Engineer: The target is a BON domain-containing protein from Rhizobium sp. Root708: MASMTASIKAAVAADPRIKCTNLWVSMLGSNIILEGSADSRAEETLALELARSIATSCQVLSRMLVRPTA

The starting antibody Fv is: VH: QVQLPESGPRLVKPSETLSLTCSVSGESITIGYLAWTWIRQHPGKGLEWIGNILGSGSTSYSPSLKTRLTISIDTSKNQFYLRLNSATAADTAVYYCARDTFSSYYSPNDGNGMDVWGQGTTVTVSS VL: DIVMTQSPLSLPVTPGEPASISCRSSQSSRNGNSSRNADWYLQKPGQSPQLLIYLVSNRASGVPDRFSGSGSGTYFTLKISRVEAEDVGVYYCMQLVRGLLTFGQGTKVEIK

The two are predicted to dock like this:
């Protein structure tokens, strides 16, 4: 019984291409907002793509911090 | 060059509705990764976020104002609006509109945050 | 509701002196070494606010490199390595959490 935001968070956490920490997914009307940290712009973009594929009726936006690789 | 002039009555009577317009020039209000934002500043005090609206019409409101607050958008006029019902003297403030920028799938992050502000308009709520 | 608490509230400085402003969010981080978002704004006397730092540590366009931001968990810091006279004004931190934005109460930086 995952909500749309929980499904997105789980999918991003499961994707080996995406190294995100402290990921938070919220809904603002018909918009999904991703927060947290990504290791690169490329990984932020992958997280946005994955979120968009799950929330096909929503605009997906990001306020993620892009961090150097650990 | 993007500009966000605020306009509306400068004096509002108590119990009436405070109504302001932000006119957006230099870009389309419908750009999907932008949120159009109202902020106010009481005399001698700090900044208070009121709420925002995306080009889609989706809104987010400050919990303290939510029961009196409506933010709306008119894409044909490239404007967004603030309505705050049942005004009191506590609503006396300078009101700003601002553009808040997010990253999106179609616009990778070159910058975020409220990077363009109007010059502000003072609204006084008084008998 | 999220509360952003700034310290100090008043910061008199001498030009050339470093300055540091802190901001604490009532919302805790799930990963203690990772930062959530926090932005910094400056309102110079008589002006609209202007963006300085977005997403904890990124300088906005045109912002001098003497300004830097950092943060861990719910604690965020803005530093000015050498204050200049043009840096006077009120500094605000801001955080977006769950679609709601909250400003700190402001720190007034002025030349003593």
């Amino acid at each position: 019984m995952a909500s749309m935001t929980a499904s997105i968070k789980a999918a991003v956490a499961a994707d080996p291409r995406i190294k995100c920490t402290n990921l938070w997914v919220s809904m603002l009307g018909s918009n999904i907002i991703l927060e947290g940290s990504a290791d690169s712009r490329a990984e932020e973009t992958l997280a946005l793509e994955l979120a968009r594929s799950i929330a096909t009726s929503c605009q997906v936006l990001s306020r993620m911090l892009v961090r150097p690789t650990a | 060059q993007v500009q966000l002039p605020e306009s509306g009555p400068r004096l509002v009577k108590p119990s009436e509705t405070l109504s302001l317009t932000c006119s957006v020039s230099g870009e389309s209000i419908t750009i999907g990764y932008l949120a159009w934002t109202w902020i106010r500043q009481h005399p001698g005090k700090g900044l208070e976020w009121i709420g925002n609206i995306l080009g889609s019409g989706s809104t987010s409101y400050s919990p303290s104002l939510k029961t009196r607050l409506t933010i709306s958008i008119d894409t044909s006029k490239n404007q967004f609006y603030l309505r705050l019902n049942s005004a009191t003297a506590a609503d006396t403030a300078v009101y700003y509109c601002a553009r808040d920028t997010f990253s999106s799938y179609y616009s990778p992050n070159d910058g975020n945050g409220m990077d363009v502000w109007g010059q502000g308009t003072t609204v006084t709520v008084s008998s | 509701d999220i509360v952003m608490t700034q310290s100090p509230l008043s910061l008199p400085v001498t030009p050339g002196e470093p300055a540091s402003i802190s901001c604490r969010s009532s919302q805790s981080s799930r990963n203690g070494n990772s930062s959530r978002n926090a932005d910094w704004y400056l309102q110079k006397p008589g002006q609209s606010p202007q963006l300085l730092i977005y997403l904890v540590s990124n300088r906005a366009s045109g912002v001098p490199d003497r300004f830097s931001g950092s943060g861990s968990g719910t604690y965020f810091t803005l530093k000015i390595s050498r204050v200049e006279a043009e840096d006077v004004g009120v500094y605000y931190c801001m955080q977006l959490v769950r679609g709601l934005l909250t400003f700190g109460q402001g720190t007034k930086v002025e030349i003593k």

How does it sit?

Analyst: All structures and outcomes here are computed predictions, with no affinity measured. Numbering is sequential along each chain, and residues without VH or VL are the target's.

In CDR-H3, VH F102 rests against strand residues I33 and L61, VH D100 forms a salt bridge with R63, and VH Y105 lies along a helix. CDR-H2 meets L28 and N31, while CDR-L3 reaches W24 and E35.

Engineer: Is VH S103G+Y106D, in CDR-H3, tolerated without loss of affinity?

Analyst: Yes, predicted affinity even improves, making this the baseline. VH G103 keeps serine's backbone hydrogen bond to S62, while VH D106 gives up tyrosine's contact with R52. Less bulk may help the loop settle, but the mutations' shares are unclear.

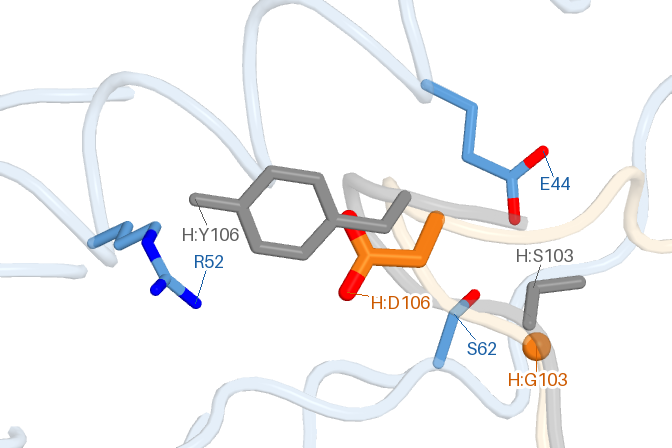
VH S103G+Y106D near E44, R52 and S62, with old side chains gray, new ones orange and target residues blue. Dashes in these pictures mark polar contacts in a single prediction; the discussion ignores those that don't recur across predictions.

Engineer: Characterise the effect of VH G103V + VL G99I on binding.

Analyst: Strongly unfavourable in the prediction. These glycines bonded to S62 and, from CDR-L3, grazed S26; the variant cannot be placed reliably. Branched side chains may crowd either site.

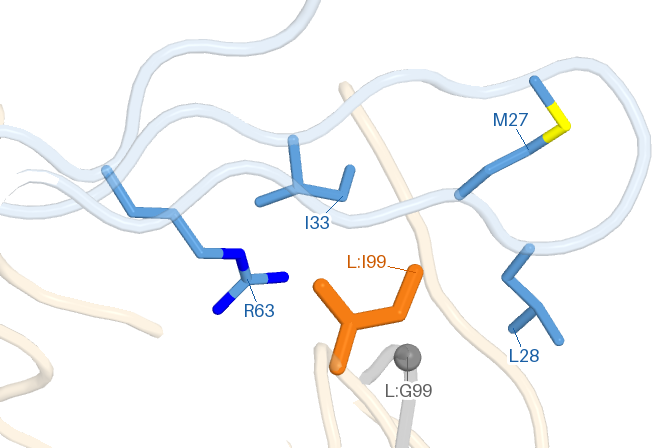
VL G99I with target M27, L28, I33 and R63.

Engineer: Does VH Y105P+N109E + VL R36D render the binder less effective?

Analyst: No, it is predicted to be more effective and becomes the baseline. VH P105 trades tyrosine's E49 contact for L48, R52 and V60, a largely nonpolar patch suited to its ring. VH E109 loses a backbone bond to R41. In CDR-L1, VL D36 leaves W24 and E35 for a salt bridge with R67 and hydrogen bonds to N22 and S37. Any of these mutations could contribute.

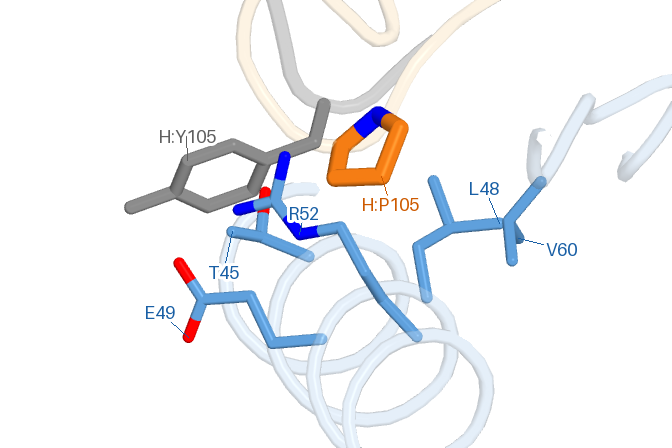
VH Y105P with target T45, L48, E49, R52 and V60.

Engineer: Is VH E109I + VL S35N tolerated?

Analyst: No, predicted affinity falls. VL N35 preserves serine's hydrogen bond to E35, but VH I109 loses glutamate's faint R41 contact, and VH P108 leaves R41 too. Isoleucine may suit that charged neighbourhood poorly.

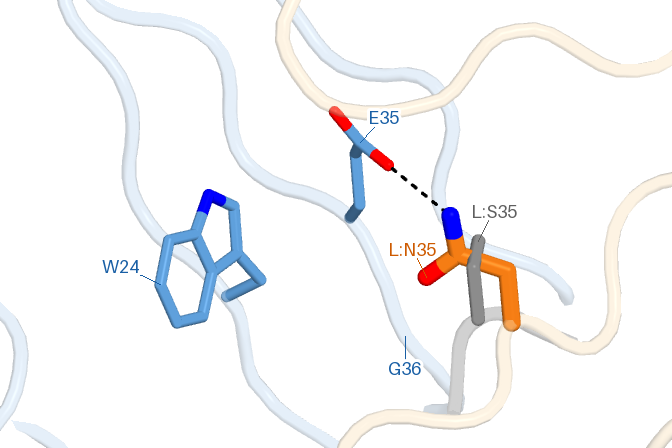
VL S35N with target W24, E35 and G36.

Engineer: How does VH P108H + VL L96K affect binding?

Analyst: Predicted binding suffers badly, with no dependable placement. The proline lay against helix residues R41 and E44, and the CDR-L3 leucine against E35 and R63. Histidine may reshape the loop, or lysine may repel R63.

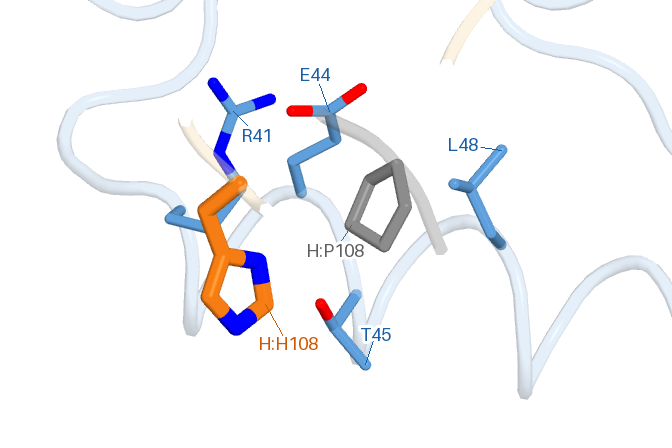
VH P108H laid onto the earlier pose, with target R41, E44, T45 and L48.

Engineer: Does VH G103S alone make the binder less effective?

Analyst: Yes, in the prediction. Serine keeps the backbone bond and adds contact with S62, yet VH P105 loses V60, and VH P108 loses R41 and E44. Even a small side chain seems to shift the loop away from the helix.

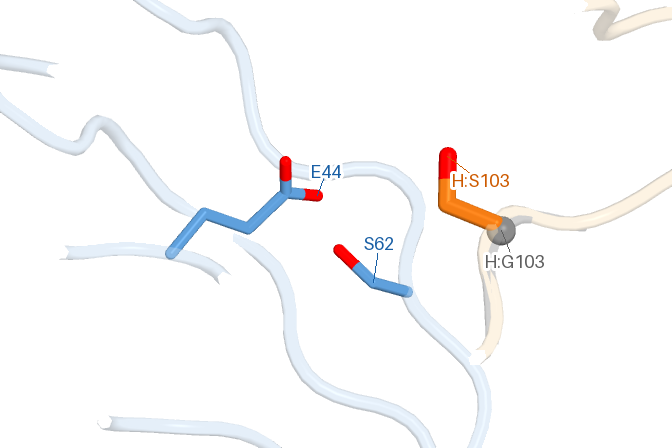
VH G103S with target E44 and S62.

Engineer: Does affinity survive VL L96M?

Analyst: Yes, it is predicted to rise, so this becomes the baseline. Methionine touches E35 and R63 as leucine did, and VL G99 gains a backbone hydrogen bond to E35. The flexible, unbranched side chain may let CDR-L3 seat better.

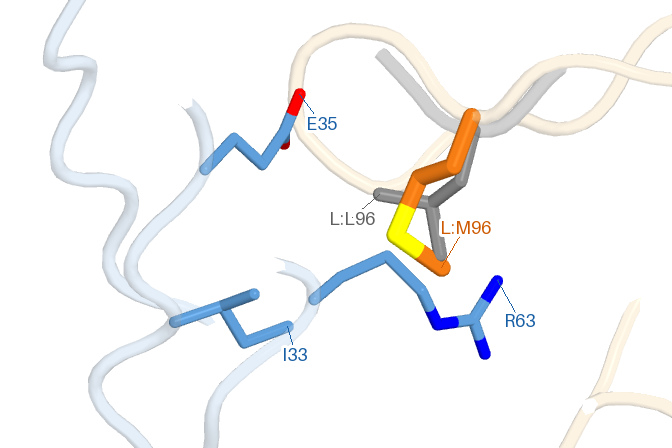
VL L96M with target I33, E35 and R63.

Engineer: Characterise VH G103S+E109G.

Analyst: Unfavourable: predicted binding suffers. Serine adds its S62 contact, VH G109 no longer brushes R41, and VH P108 again leaves the helix. Serine alone produced that departure, so the second mutation's role is uncertain.

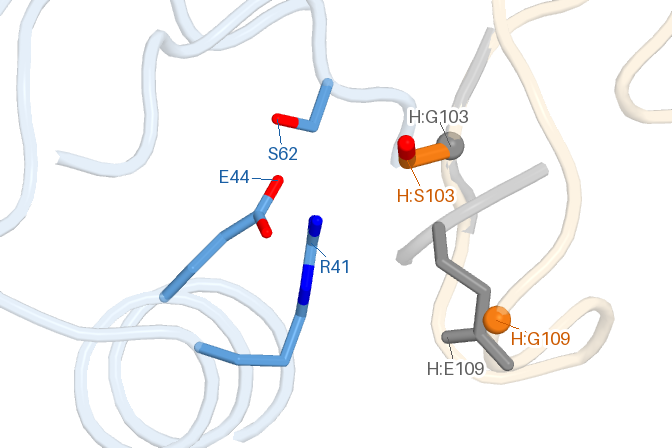
VH G103S+E109G with target R41, E44 and S62.

Engineer: Is the binder less effective with VH D100E+G103S + VL S34P?

Analyst: No, it is predicted to be about equally effective, and the baseline stays. The longer VH E100 loses the R63 salt bridge, and serine's added S62 contact again accompanies reduced helix contact. VL P34 rests on W24 and E35, where serine only grazed N22. Gains and losses may cancel.

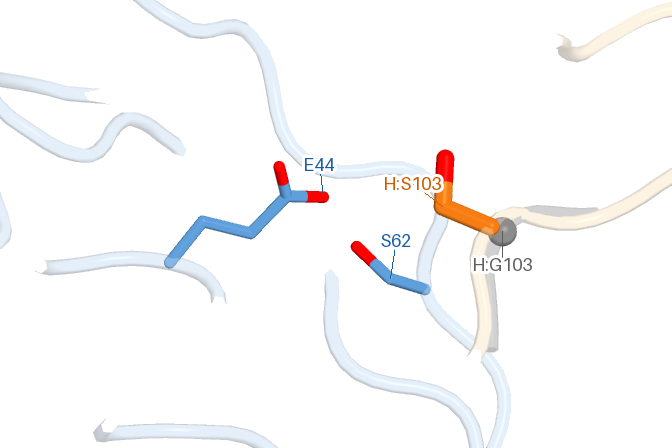
VH G103S with target E44 and S62.

Engineer: Is VH M114L + VL S34P tolerated?

Analyst: Yes, predicted affinity improves, and this becomes the baseline. VL P34 again moves onto W24 and E35; proline rings stack well against tryptophan. Neither residue at VH 114, in CDR-H3, steadily touches the target, so proline is the likelier contributor, though an indirect effect remains possible.

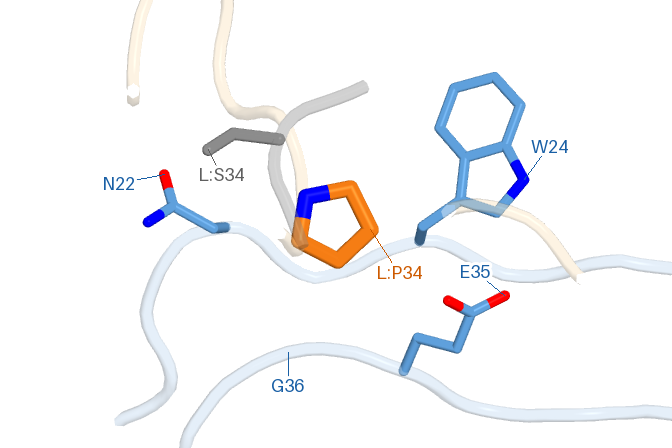
VL S34P with target N22, W24, E35 and G36.

Engineer: What is the effect of VH P105R + VL P34G?

Analyst: Very unfavourable for predicted binding. VH R105 abandons L48 and V60 and puts positive charge beside R52, which loses the salt bridge it has by now formed with VH D106. VL G34 only skims W24. Repulsion and lost packing probably combine.

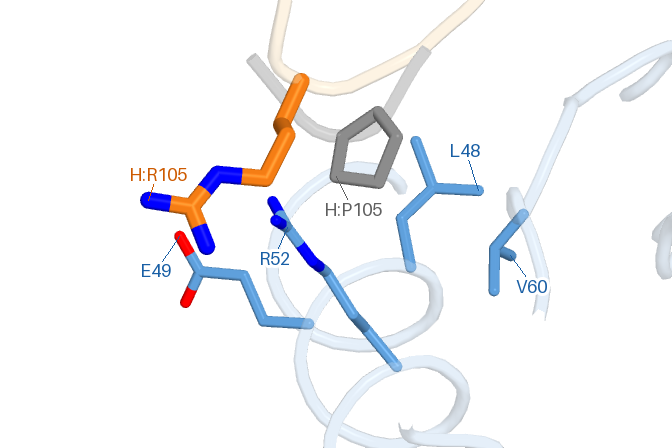
VH P105R with target L48, E49, R52 and V60.

Engineer: Does VH G103S weaken this baseline?

Analyst: Yes, it is predicted to bind less well. The S62 backbone bond persists and nearby residues gain hydrogen bonds to V60 and R63, but VH P108 loses R41 and E44. Extra bonds apparently do not compensate.

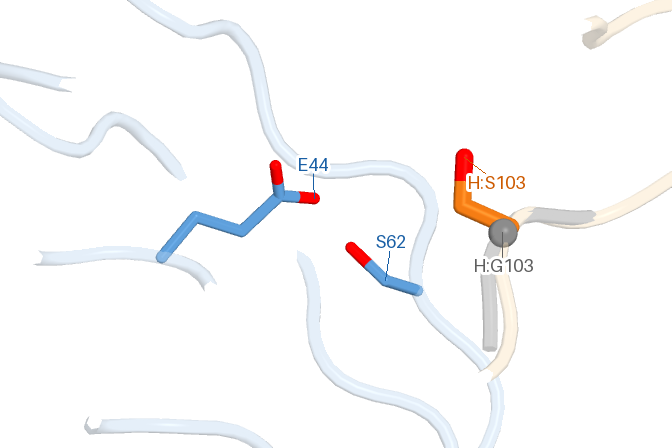
VH G103S with target E44 and S62.

Engineer: Is VL S29T+V97T tolerated?

Analyst: No, predicted affinity drops. In CDR-L1, VL T29 loses a faint N22 contact; in CDR-L3, VL T97 skims E35 as valine did. VL P34 loses E35, but these small changes do not clearly explain the result.

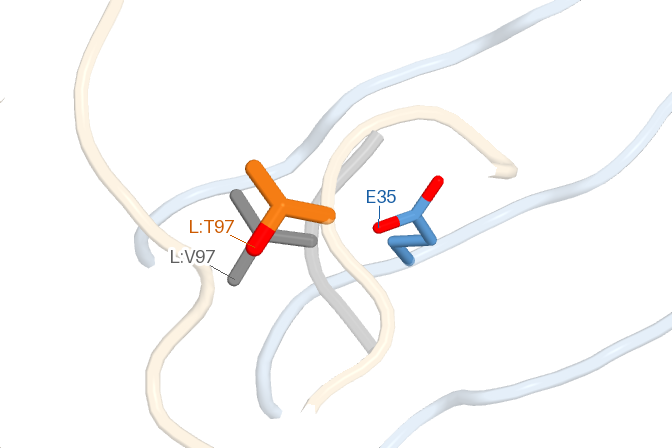
VL V97T with target E35.

Engineer: Characterise VL P34W+D36V.

Analyst: Unfavourable: modelled binding weakens. VL W34 contacts N22 instead of W24 and E35, perhaps being too large for proline's place. Uncharged VL V36 cannot keep the R67 salt bridge.

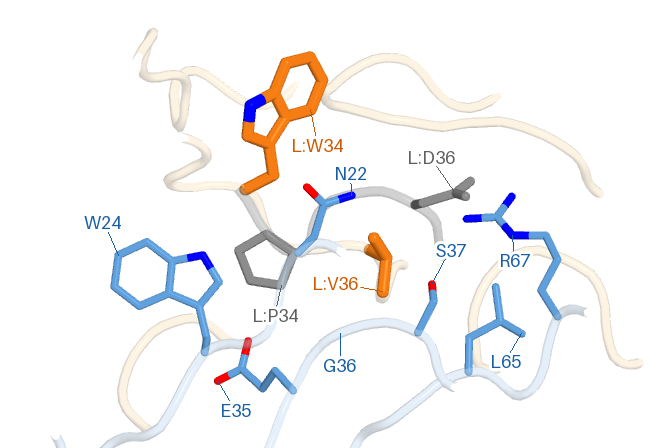
VL P34W+D36V with target N22, W24, E35, S37, L65 and R67.

Engineer: Does VH G32D+P108G make the binder less effective?

Analyst: Yes, far less, as predicted. In CDR-H1, VH D32 meets Q59, which glycine only grazed. VH G108 loses the helix, while VH P105 slips off V60 and VL P34 off W24 and E35. Added bulk or a slacker CDR-H3 could disturb the whole fit.

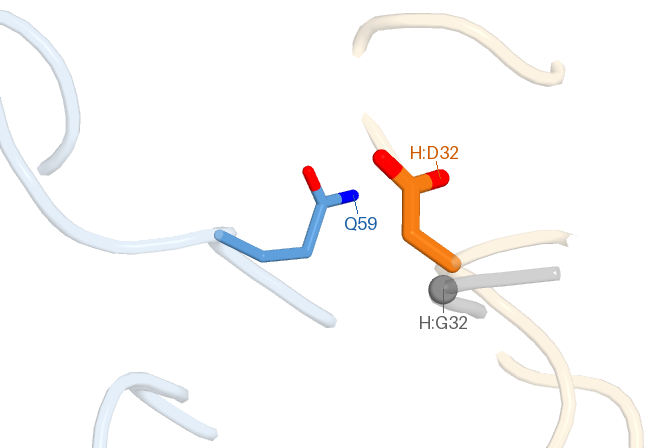
VH G32D with target Q59.

Engineer: Is VH S58G+G113E + VL P34R tolerated?

Analyst: No, predicted affinity falls sharply. In CDR-H3, VH E113 turns a faint R63 contact into a salt bridge. However, VH G58 in CDR-H2 loses serine's hydrogen bond to the L28 backbone, and VL R34 leaves W24 and E35. These losses may outweigh the new charge pair.

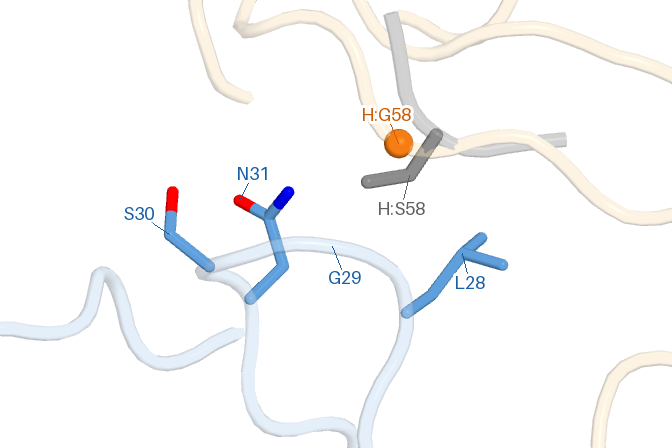
VH S58G with target L28, G29, S30 and N31.

Engineer: Which design comes out best?

Analyst: The one carrying VH S103G+Y105P+Y106D+N109E+M114L and VL S34P+R36D+L96M. It has a confidently modelled interface and is predicted to bind far better than the start: VH: QVQLPESGPRLVKPSETLSLTCSVSGESITIGYLAWTWIRQHPGKGLEWIGNILGSGSTSYSPSLKTRLTISIDTSKNQFYLRLNSATAADTAVYYCARDTFGSPDSPEDGNGLDVWGQGTTVTVSS VL: DIVMTQSPLSLPVTPGEPASISCRSSQSSRNGNPSDNADWYLQKPGQSPQLLIYLVSNRASGVPDRFSGSGSGTYFTLKISRVEAEDVGVYYCMQMVRGLLTFGQGTKVEIK

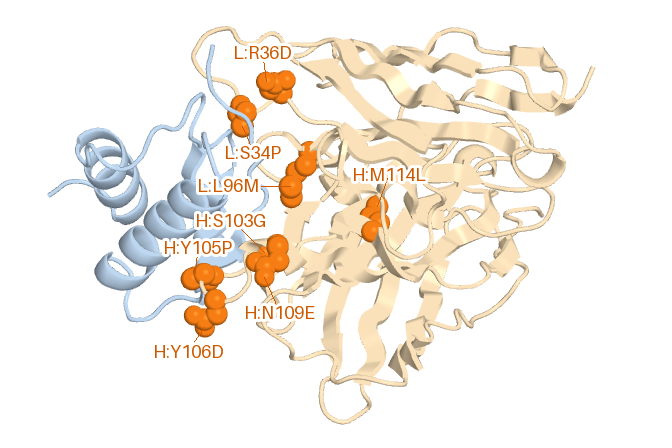
The final complex, with the target pale blue, the binder pale orange and changed side chains as orange spheres.

Engineer: What does this target want from a binder?

Analyst: The predictions favour a CDR-H3 spanning strand and helix: aromatic VH F102 against I33 and L61, glycine at VH 103 bonding to the S62 backbone, and prolines at VH 105 and VH 108 against L48, V60, R41 and E44. Aspartates at VH 100, VH 106 and VL 36 pair with R63, R52 and R67. Proline at VL 34 covers W24, flexible methionine at VL 96 lies against E35 and R63, and serine at VH 58 bonds to L28.

Single mutations directly support only VH G103 and VL M96; the rest is inferred from contacts and combined changes. The predictions argue against a side chain at VH 103, positive charge beside the target's arginines, replacing those prolines, and gaining a polar contact at the expense of close packing.